# Substitutions in an antibody Fv designed against UPF0235 protein AUK55_01525

The target is UPF0235 protein AUK55_01525 from Thermodesulfobacteriota, possibly one domain of it: MSGWPCLRATEAGVLLELAIQPRAGGNGIVGLHDGVLKVRLTAPPVEGAANKACIQLLAKTFGVPKSRITLLKGAKARRKTVFLAQLARVDAERILDHLNLER

The starting Fv, with its heavy chain (HC) and light chain (LC) each numbered sequentially, is: VH: QVQLVQSGAEVVKPGASVKVSCKASGYIFILYRMHWVRQAPGQGLEWIGSILPSNGKTNYAQKFQGRATLTVDTSISTAYMELSRLRSDDTAVYYCTRTAKNEGEDEDVWGKGTTVTVSS VL: DIVMTQTPLSLSVTPGQPASISCKSSQSVLDSDGIYYLSWYLQKPGQSPQSLIYKASNRASGVPDRFSGSGSGTDFTLKISRVEAEDVGVYYCGQNLGAILTFGSGTKVEIK

A model of the two together, with the target as the first chain:
Amino acid sequence: MSGWPCLRATEAGVLLELAIQPRAGGNGIVGLHDGVLKVRLTAPPVEGAANKACIQLLAKTFGVPKSRITLLKGAKARRKTVFLAQLARVDAERILDHLNLER
Amino acid sequence: QVQLVQSGAEVVKPGASVKVSCKASGYIFILYRMHWVRQAPGQGLEWIGSILPSNGKTNYAQKFQGRATLTVDTSISTAYMELSRLRSDDTAVYYCTRTAKNEGEDEDVWGKGTTVTVSS
Amino acid sequence: DIVMTQTPLSLSVTPGQPASISCKSSQSVLDSDGIYYLSWYLQKPGQSPQSLIYKASNRASGVPDRFSGSGSGTDFTLKISRVEAEDVGVYYCGQNLGAILTFGSGTKVEIK
């Protein structure tokens, strides 16, 4: 079984649950905290720039174009639900495993 | 509440085409494959094909390859099935259905059906 | 394609008696997530199919507990513990493991 409860498989790709740590010293993936993927961003989490930075970070992290990333919930919130189109759960898990993040 | 609302009944002549719509509500349309199934009078269920709304990719049963065209309009959460070069044995009720395939999802959902009658 | 074989093709049942319908698949409908993607549907006279059971054993919303699904591997069973008049119709099994659906031929259930 997957050790990444922040992921949920769909026929179209994978859903990812995030929590944003704002006003950090840099953008990056922190680790798994309370069943969601904690992501640090330099921008505040409720502005358009923060959402753009989140999408850019996820595109780089998972190796998918930004056009395949949709913010489904939480545009003005620290908790976000993101859809990564055409990405299999197993591939997303493999990518997160290689980051050696705290779980 | 999840619903699939289909377009109304059609009467068409042999050789014509028909386009049936299926409007989805109550769920996030791009996360689920949409399937099309038909049922001729007194017969069982026959799969036509499927489409994945997020990227528009299709799969067709061999019998329908080249005659059926599945499309979506994600801005209005609607799937379409077009069947060309109709003949009398295409007379059937046509259904759209969304299956319980995604993690944590419940039940399959069916449209009410669209009766297509091919009459000379 | 995964072929679904349904037996019997018809049942005539006295009200209040149990009924059982078998569905066998030509290959496993188990996905890598450990779930069997096997569904049961009821089509009442003049109606569209409606979901009864999904993922082999889960009752759809509003389905009475007299309906139960079970099975594993390639062998699946729908049971109705006490058949009622409203249960008449055609029962189908179907698999949705991949991008393709295949269905059993149906079992017509009638009241004697």
């Amino acid at each position: 079984m997957s050790g990444w409860p922040c992921l949920r498989a769909t026929e179209a790709g994978v859903l990812l649950e995030l929590a944003i740590q704002p006003r950090a010293g840099g953008n990056g993936i922190v680790g798994l905290h309370d069943g969601v993927l904690k992501v640090r961003l330099t921008a505040p989490p409720v502005e358009g720039a923060a959402n753009k930075a989140c999408i850019q970070l996820l595109a780089k992290t998972f190796g998918v174009p930004k056009s395949r990333i949709t913010l489904l919930k939480g545009a003005k919130a620290r908790r976000k639900t993101v859809f990564l189109a055409q990405l299999a759960r197993v591939d997303a898990e493999r990518i997160l495993d290689h980051l050696n993040l705290e779980r | 509440q999840v619903q699939l609302v289909q377009s109304g009944a059609e009467v068409v002549k042999p050789g014509a085409s028909v386009k049936v719509s299926c409007k989805a509500s109550g769920y996030i349309f791009i996360l689920y494959r949409m399937h099309w199934v038909r049922q001729a009078p007194g017969q069982g269920l026959e799969w036509i094909g499927s489409i994945l709304p997020s990227n528009g990719k299709t799969n067709y049963a061999q019998k329908f390859q080249g005659r059926a065209t599945l499309t979506v309009d994600t801005s209005i959460s609607t799937a379409y099935m077009e069947l060309s070069r109709l003949r009398s044995d295409d007379t059937a009720v046509y259904y759209c259905t969304r299956t319980a395939k995604n993690e944590g999802e419940d039940e399959d959902v069916w449209g009410k059906g669209t009766t297509v009658t091919v009459s000379s | 394609d995964i072929v679904m074989t349904q037996t019997p093709l018809s049942l005539s049942v006295t009200p209040g008696q149990p009924a059982s319908i078998s569905c066998k698949s030509s290959q496993s409908v188990l996905d890598s997530d450990g779930i069997y993607y096997l569904s049961w549907y009821l089509q009442k006279p003049g109606q569209s199919p409606q979901s009864l059971i999904y993922k082999a054993s889960n009752r759809a919303s509003g389905v009475p507990d007299r309906f139960s699904g079970s099975g594993s591997g390639t062998d699946f069973t729908l049971k109705i513990s006490r058949v009622e008049a409203e249960d008449v119709g055609v029962y189908y099994c179907g698999q949705n493991l991949g991008a393709i659906l295949t269905f059993g031929s149906g079992t017509k259930v009638e009241i004697k």

All structures here are computed rather than measured, so every effect on binding is a prediction.

## HC Glu103His

Is a colleague right to suspect that HC Glu103His binds more poorly in the model than the starting design, our running best? Yes, predicted binding is far weaker.

HC Glu103, in CDR-H3, lies against the target's strand residues Arg8 and Ala9. Its backbone hydrogen-bonds to both, and its side chain bonds to the Ala9 backbone and forms a salt bridge with Arg89 on a target helix. With histidine, no reliable pose emerges. A mostly neutral ring is probably a poor replacement for a carboxylate so close to arginines.

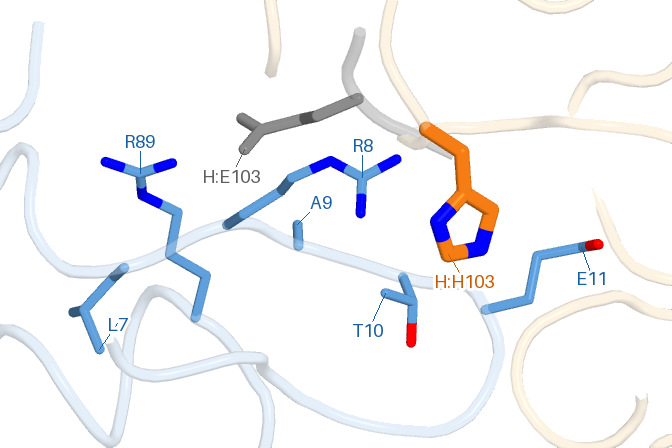
HC Glu103His is laid onto the earlier pose, with the old side chain gray, the new one orange, and target residues including Arg8, Ala9 and Arg89 blue. Each close-up shows one of several predicted models, with close polar atoms joined by dashes; some don't hold up in repeat predictions, and the text doesn't count them.

## HC Glu103Asp

Following HC Glu103Asp, how does predicted binding compare with the running best? It is worse.

Aspartate keeps the salt bridge to target Arg89, the contact with Arg8 and Ala9, and the hydrogen bonds to Ala9. The backbone hydrogen bond to Arg8 disappears. Charge evidently helps preserve the pose, but a side chain one carbon shorter may have to pull on the loop to reach the same partners.

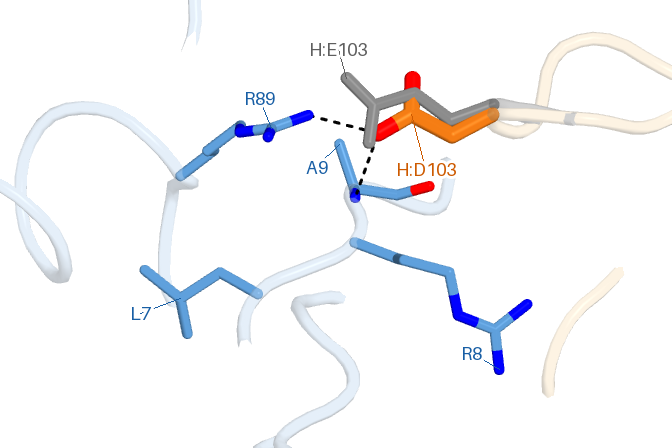
HC Glu103Asp is shown with target Leu7, Arg8, Ala9 and Arg89.

## HC Tyr32Asp/Ser54Asp/Asn102Lys

Does HC Tyr32Asp/Ser54Asp/Asn102Lys make the modelled association less stable? Yes, much less stable.

In the running best, HC Tyr32 in CDR-H1 grazes target Arg8 and Glu11, and HC Ser54 in CDR-H2 rests against target Phe83. HC Asn102 in CDR-H3 touches target Thr10 and hydrogen-bonds to the Glu11 backbone. The candidate cannot be placed with confidence. Losing the ring, putting a charge beside phenylalanine and replacing the short amide could each hurt, and we cannot separate their effects.

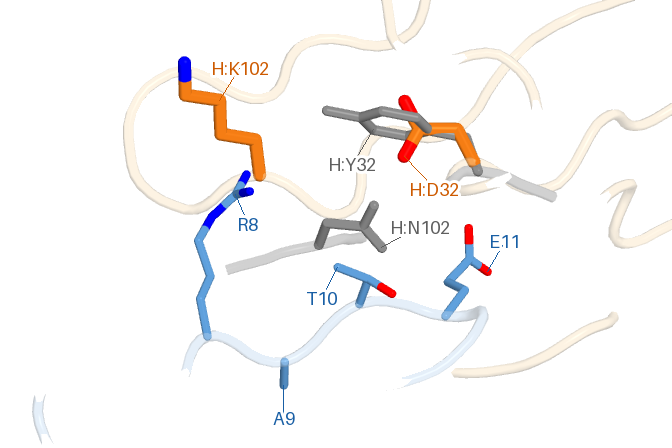
HC Asn102Lys and Tyr32Asp are laid onto the earlier pose beside target Arg8, Ala9, Thr10 and Glu11.

## HC Gly104Asp

Should we expect HC Gly104Asp to boost binding? No, expect a large decline.

HC Gly104 only brushes target Arg8. An acid near an arginine sounds attractive, yet the candidate has no dependable pose. Glycine allows backbone angles that other residues resist, and CDR-H3 may need that freedom to position HC Glu103. Aspartate also adds negative charge between HC Glu103 and HC Glu105, the latter already forming a salt bridge with target Arg8.

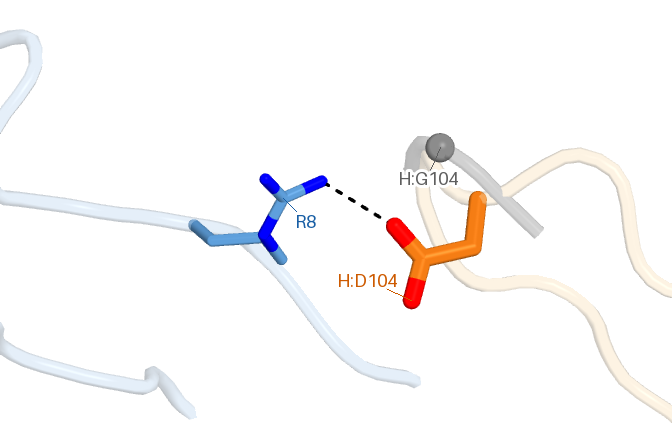
HC Gly104Asp is shown with target Arg8.

## HC Leu52Phe

If we make HC Leu52Phe, does predicted binding suffer? Yes, severely.

HC Leu52, in CDR-H2, sits against Ala12 in a target loop. Phenylalanine is also hydrophobic, but the model finds no convincing arrangement for this complex. The fit against that small alanine may depend on leucine's shape, which a larger, flat ring cannot copy.

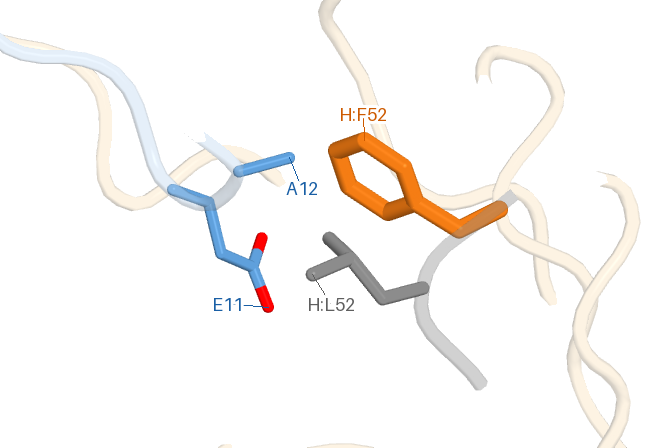
HC Leu52Phe is shown with target Glu11 and Ala12.

## HC Glu103Tyr

Suppose someone claims that HC Glu103Tyr is predicted to bind more poorly than the running best: should we agree? Yes, and the drop is large.

Tyrosine can hydrogen-bond, but it cannot reproduce glutamate's salt bridge to target Arg89, and it brings a bulky ring to the Arg8–Ala9 strand. As with histidine, the pose becomes uncertain. Only aspartate has preserved it, which suggests that this site calls for an acid, preferably with glutamate's reach.

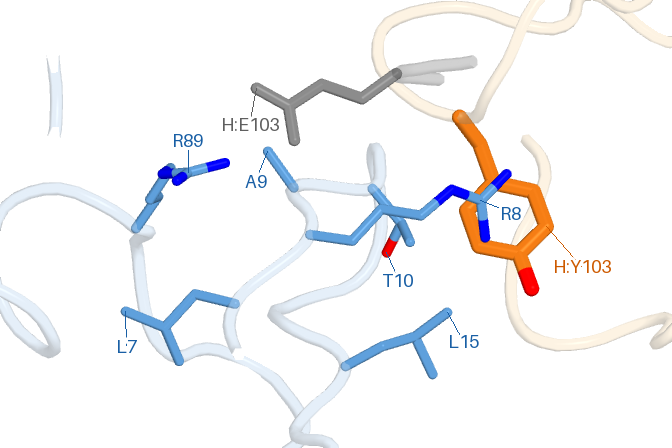
HC Glu103Tyr is laid onto the earlier pose among target residues including Arg8, Ala9, Leu15 and Arg89.

## HC Leu52Asn

With HC Leu52Asn, how does the candidate compare with the running best? It is predicted to bind far worse.

Asparagine is branched much like leucine, but it offers a polar amide to the methyl group of target Ala12, and no trustworthy pose results. Taken with phenylalanine, this suggests that the position needs both a nonpolar surface and a suitable size.

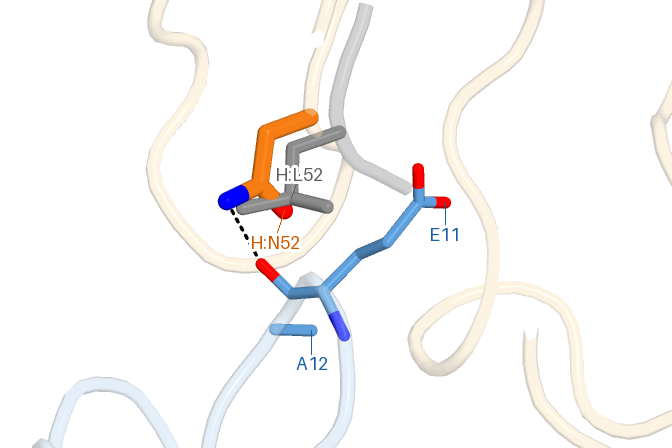
HC Leu52Asn is shown with target Glu11 and Ala12.

## HC Pro53Ala

Does HC Pro53Ala make the computed complex less stable? No, it becomes more stable, and this candidate becomes the running best.

Neither proline nor alanine keeps up a contact with the target, so contacts do not explain the gain. The position lies in CDR-H2 between HC Leu52 and HC Ser54, which meet target Ala12 and Phe83. Removing proline's backbone constraint may let those neighbours settle more comfortably.

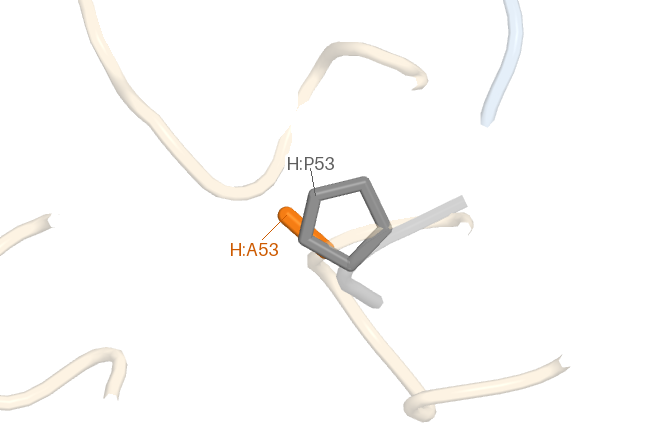
HC Pro53Ala is shown, with no target residue close enough to be drawn.

## HC Tyr32Ala

Should we expect a boost in binding from HC Tyr32Ala? No, a decline is predicted.

Tyrosine and alanine alike make only glancing contact with target Glu11. The losses appear in CDR-H3, where HC Glu103 no longer lies against target Ala9 or hydrogen-bonds to it. The ring probably supports that loop, so a residue can matter while hardly meeting the target.

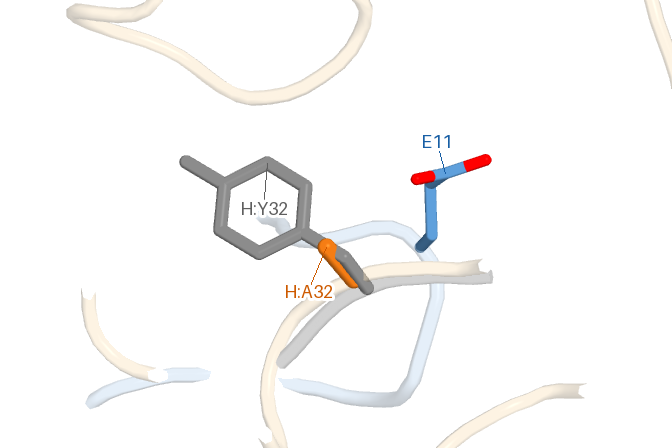
HC Tyr32Ala is shown with target Glu11.

## HC Tyr32Ile/Ser54Thr/Asn102Ser

Would binding suffer in the model with HC Tyr32Ile/Ser54Thr/Asn102Ser? Yes, greatly.

These substitutions look milder than the charged set at the same positions, yet again the pose is unresolved. Isoleucine lacks the ring of HC Tyr32, threonine adds a methyl group where HC Ser54 meets target Phe83, and serine may be too short to replace the bond from HC Asn102 to the target's Glu11 backbone. The alanine result makes position 32 a suspect, but this candidate cannot assign the blame.

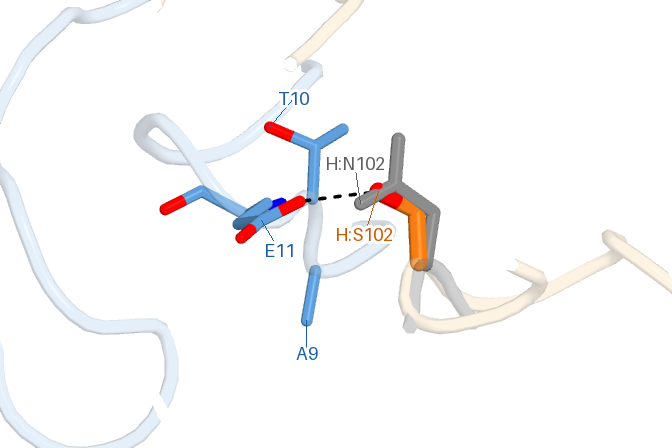
HC Asn102Ser is shown with target Ala9, Thr10 and Glu11.

## LC Asn96His

A colleague expects LC Asn96His to bind more poorly than the running best; does the prediction agree? No, predicted binding is comparable, and the running best stays as it is.

This CDR-L3 position has no lasting contact with the target as either asparagine or histidine. Exchanging polar side chains outside the contact surface appears to matter little here.

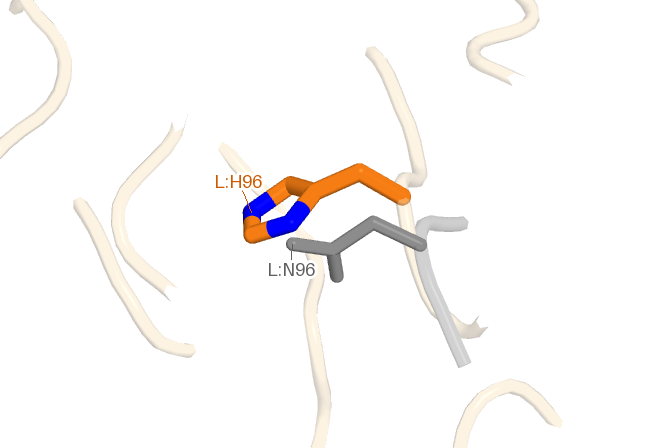
LC Asn96His is shown, with no target residue near enough to be drawn.

## HC Ile28Thr

After HC Ile28Thr, where does predicted binding stand against the running best? It is better, and the substitution is carried forward alongside HC Pro53Ala.

In CDR-H1, both isoleucine and threonine lean on Leu72 of a target strand, so the contacts give no clear reason. Threonine keeps the branched shape and a methyl group that can face leucine. Its hydroxyl may suit a partly exposed position better than additional hydrocarbon does.

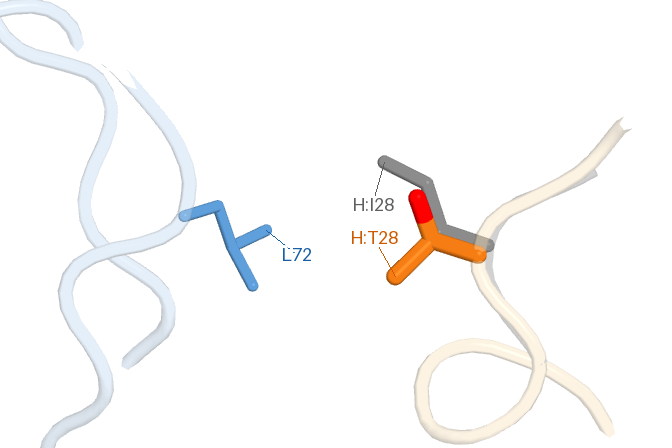
HC Ile28Thr is shown with target Leu72.

## HC Asn55Asp/Ala100Ser and LC Asn96His

Do HC Asn55Asp/Ala100Ser and LC Asn96His together destabilize the modelled association? No, they stabilize it, and all three pass into the new running best.

HC position 55, in CDR-H2, skims the target's loop residue Gln86 before and after. HC position 100, in CDR-H3, and LC position 96 still have no persistent target contact. The shifts occur in CDR-H1: HC Ile30 gains contact with target Thr70, while HC Leu31 leaves target Thr10. HC Arg33 now lies against target Glu11 but gives up its backbone hydrogen bond to it.

The effect therefore seems indirect. LC Asn96His made little difference alone on an earlier design, which hints at the HC pair, but neither of those is tested separately.

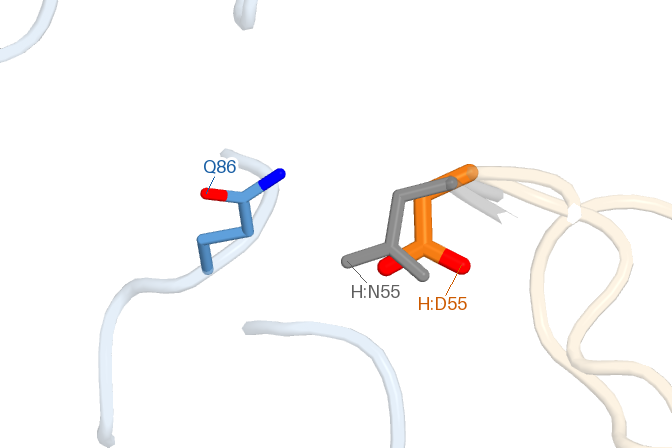
HC Asn55Asp is shown with target Gln86.

## HC Arg33Gly

Is HC Arg33Gly likely to boost binding? No, the model points to a decline.

HC Arg33 lies along target Glu11 and forms a salt bridge with it. Glycine makes a backbone hydrogen bond to Glu11, but both side-chain interactions are gone. That bond apparently cannot make up for leaving the loop's carboxylate without this positive partner.

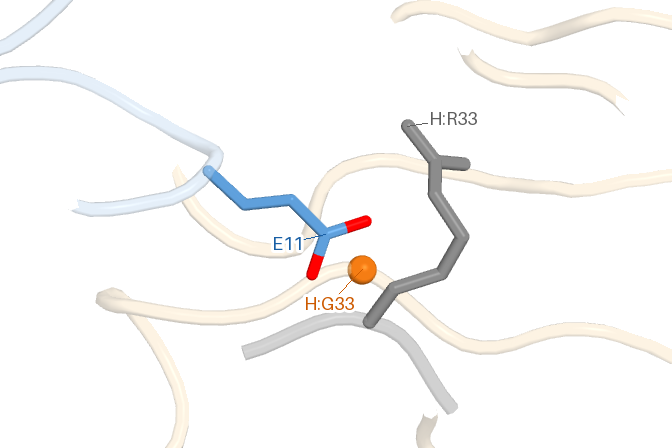
HC Arg33Gly is shown with target Glu11.

## HC Asn102Gln

If HC Asn102Gln is introduced, is binding expected to suffer? Yes, it is predicted to weaken, so the running best stands.

Glutamine keeps the contact with target Thr10 but loses the hydrogen bond to the Glu11 backbone. HC Leu52 also loses touch with target Glu11, and HC Glu103 loses its hydrogen bonds to target Ala9. The amide is the same, so the extra carbon probably misplaces it and disturbs the neighbouring fit.

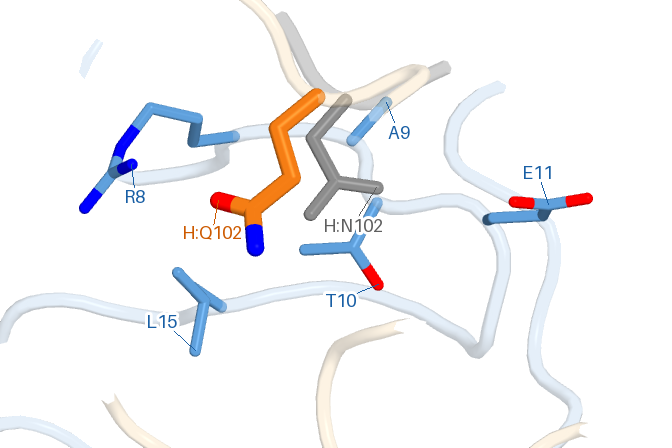
HC Asn102Gln is shown with target Arg8, Ala9, Thr10, Glu11 and Leu15.

## What the predictions favor

The best design overall carries HC Ile28Thr/Pro53Ala/Asn55Asp/Ala100Ser and LC Asn96His. It has a confidently modelled interface and is predicted to bind far better than the starting Fv.

Its sequence is: VH: QVQLVQSGAEVVKPGASVKVSCKASGYTFILYRMHWVRQAPGQGLEWIGSILASDGKTNYAQKFQGRATLTVDTSISTAYMELSRLRSDDTAVYYCTRTSKNEGEDEDVWGKGTTVTVSS VL: DIVMTQTPLSLSVTPGQPASISCKSSQSVLDSDGIYYLSWYLQKPGQSPQSLIYKASNRASGVPDRFSGSGSGTDFTLKISRVEAEDVGVYYCGQHLGAILTFGSGTKVEIK

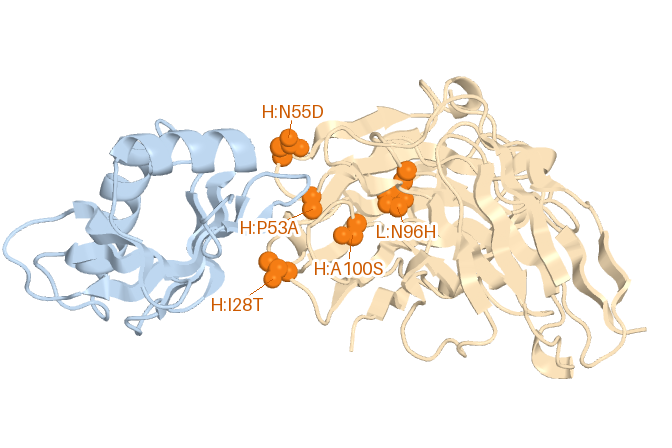
The whole final complex is shown with the target pale blue, the binder pale orange and the side chains that differ from the start as orange spheres.

The HC carries the interface, much of it along the target's stretch from Arg8 to Ala12. The predictions favor glutamate at HC 103, to bond with target Ala9 and pair with Arg89, and asparagine at HC 102, to meet the Glu11 backbone. They favor arginine at HC 33 for the Glu11 carboxylate, which HC Lys101 also touches, and leucine at HC 52 against target Glu11 and Ala12.

The target's strands offer a largely hydrophobic patch of Leu15, Thr70, Leu72 and Phe83. HC Ile30 and Leu31 cover it with aliphatic side chains, joined by the small HC Thr28 and Ser54. Behind these contacts, the models prefer tyrosine at HC 32, glycine at HC 104 and alanine at HC 53, probably for the loop shapes they allow.

The predictions argue against rings at HC 103, a ring or an amide at HC 52, and stripping the side chains from HC 32 or 33. Even a one-carbon change in length at HC 102 or 103 is costly. The predicted gains come from modest substitutions around this core that leave its side chains in place.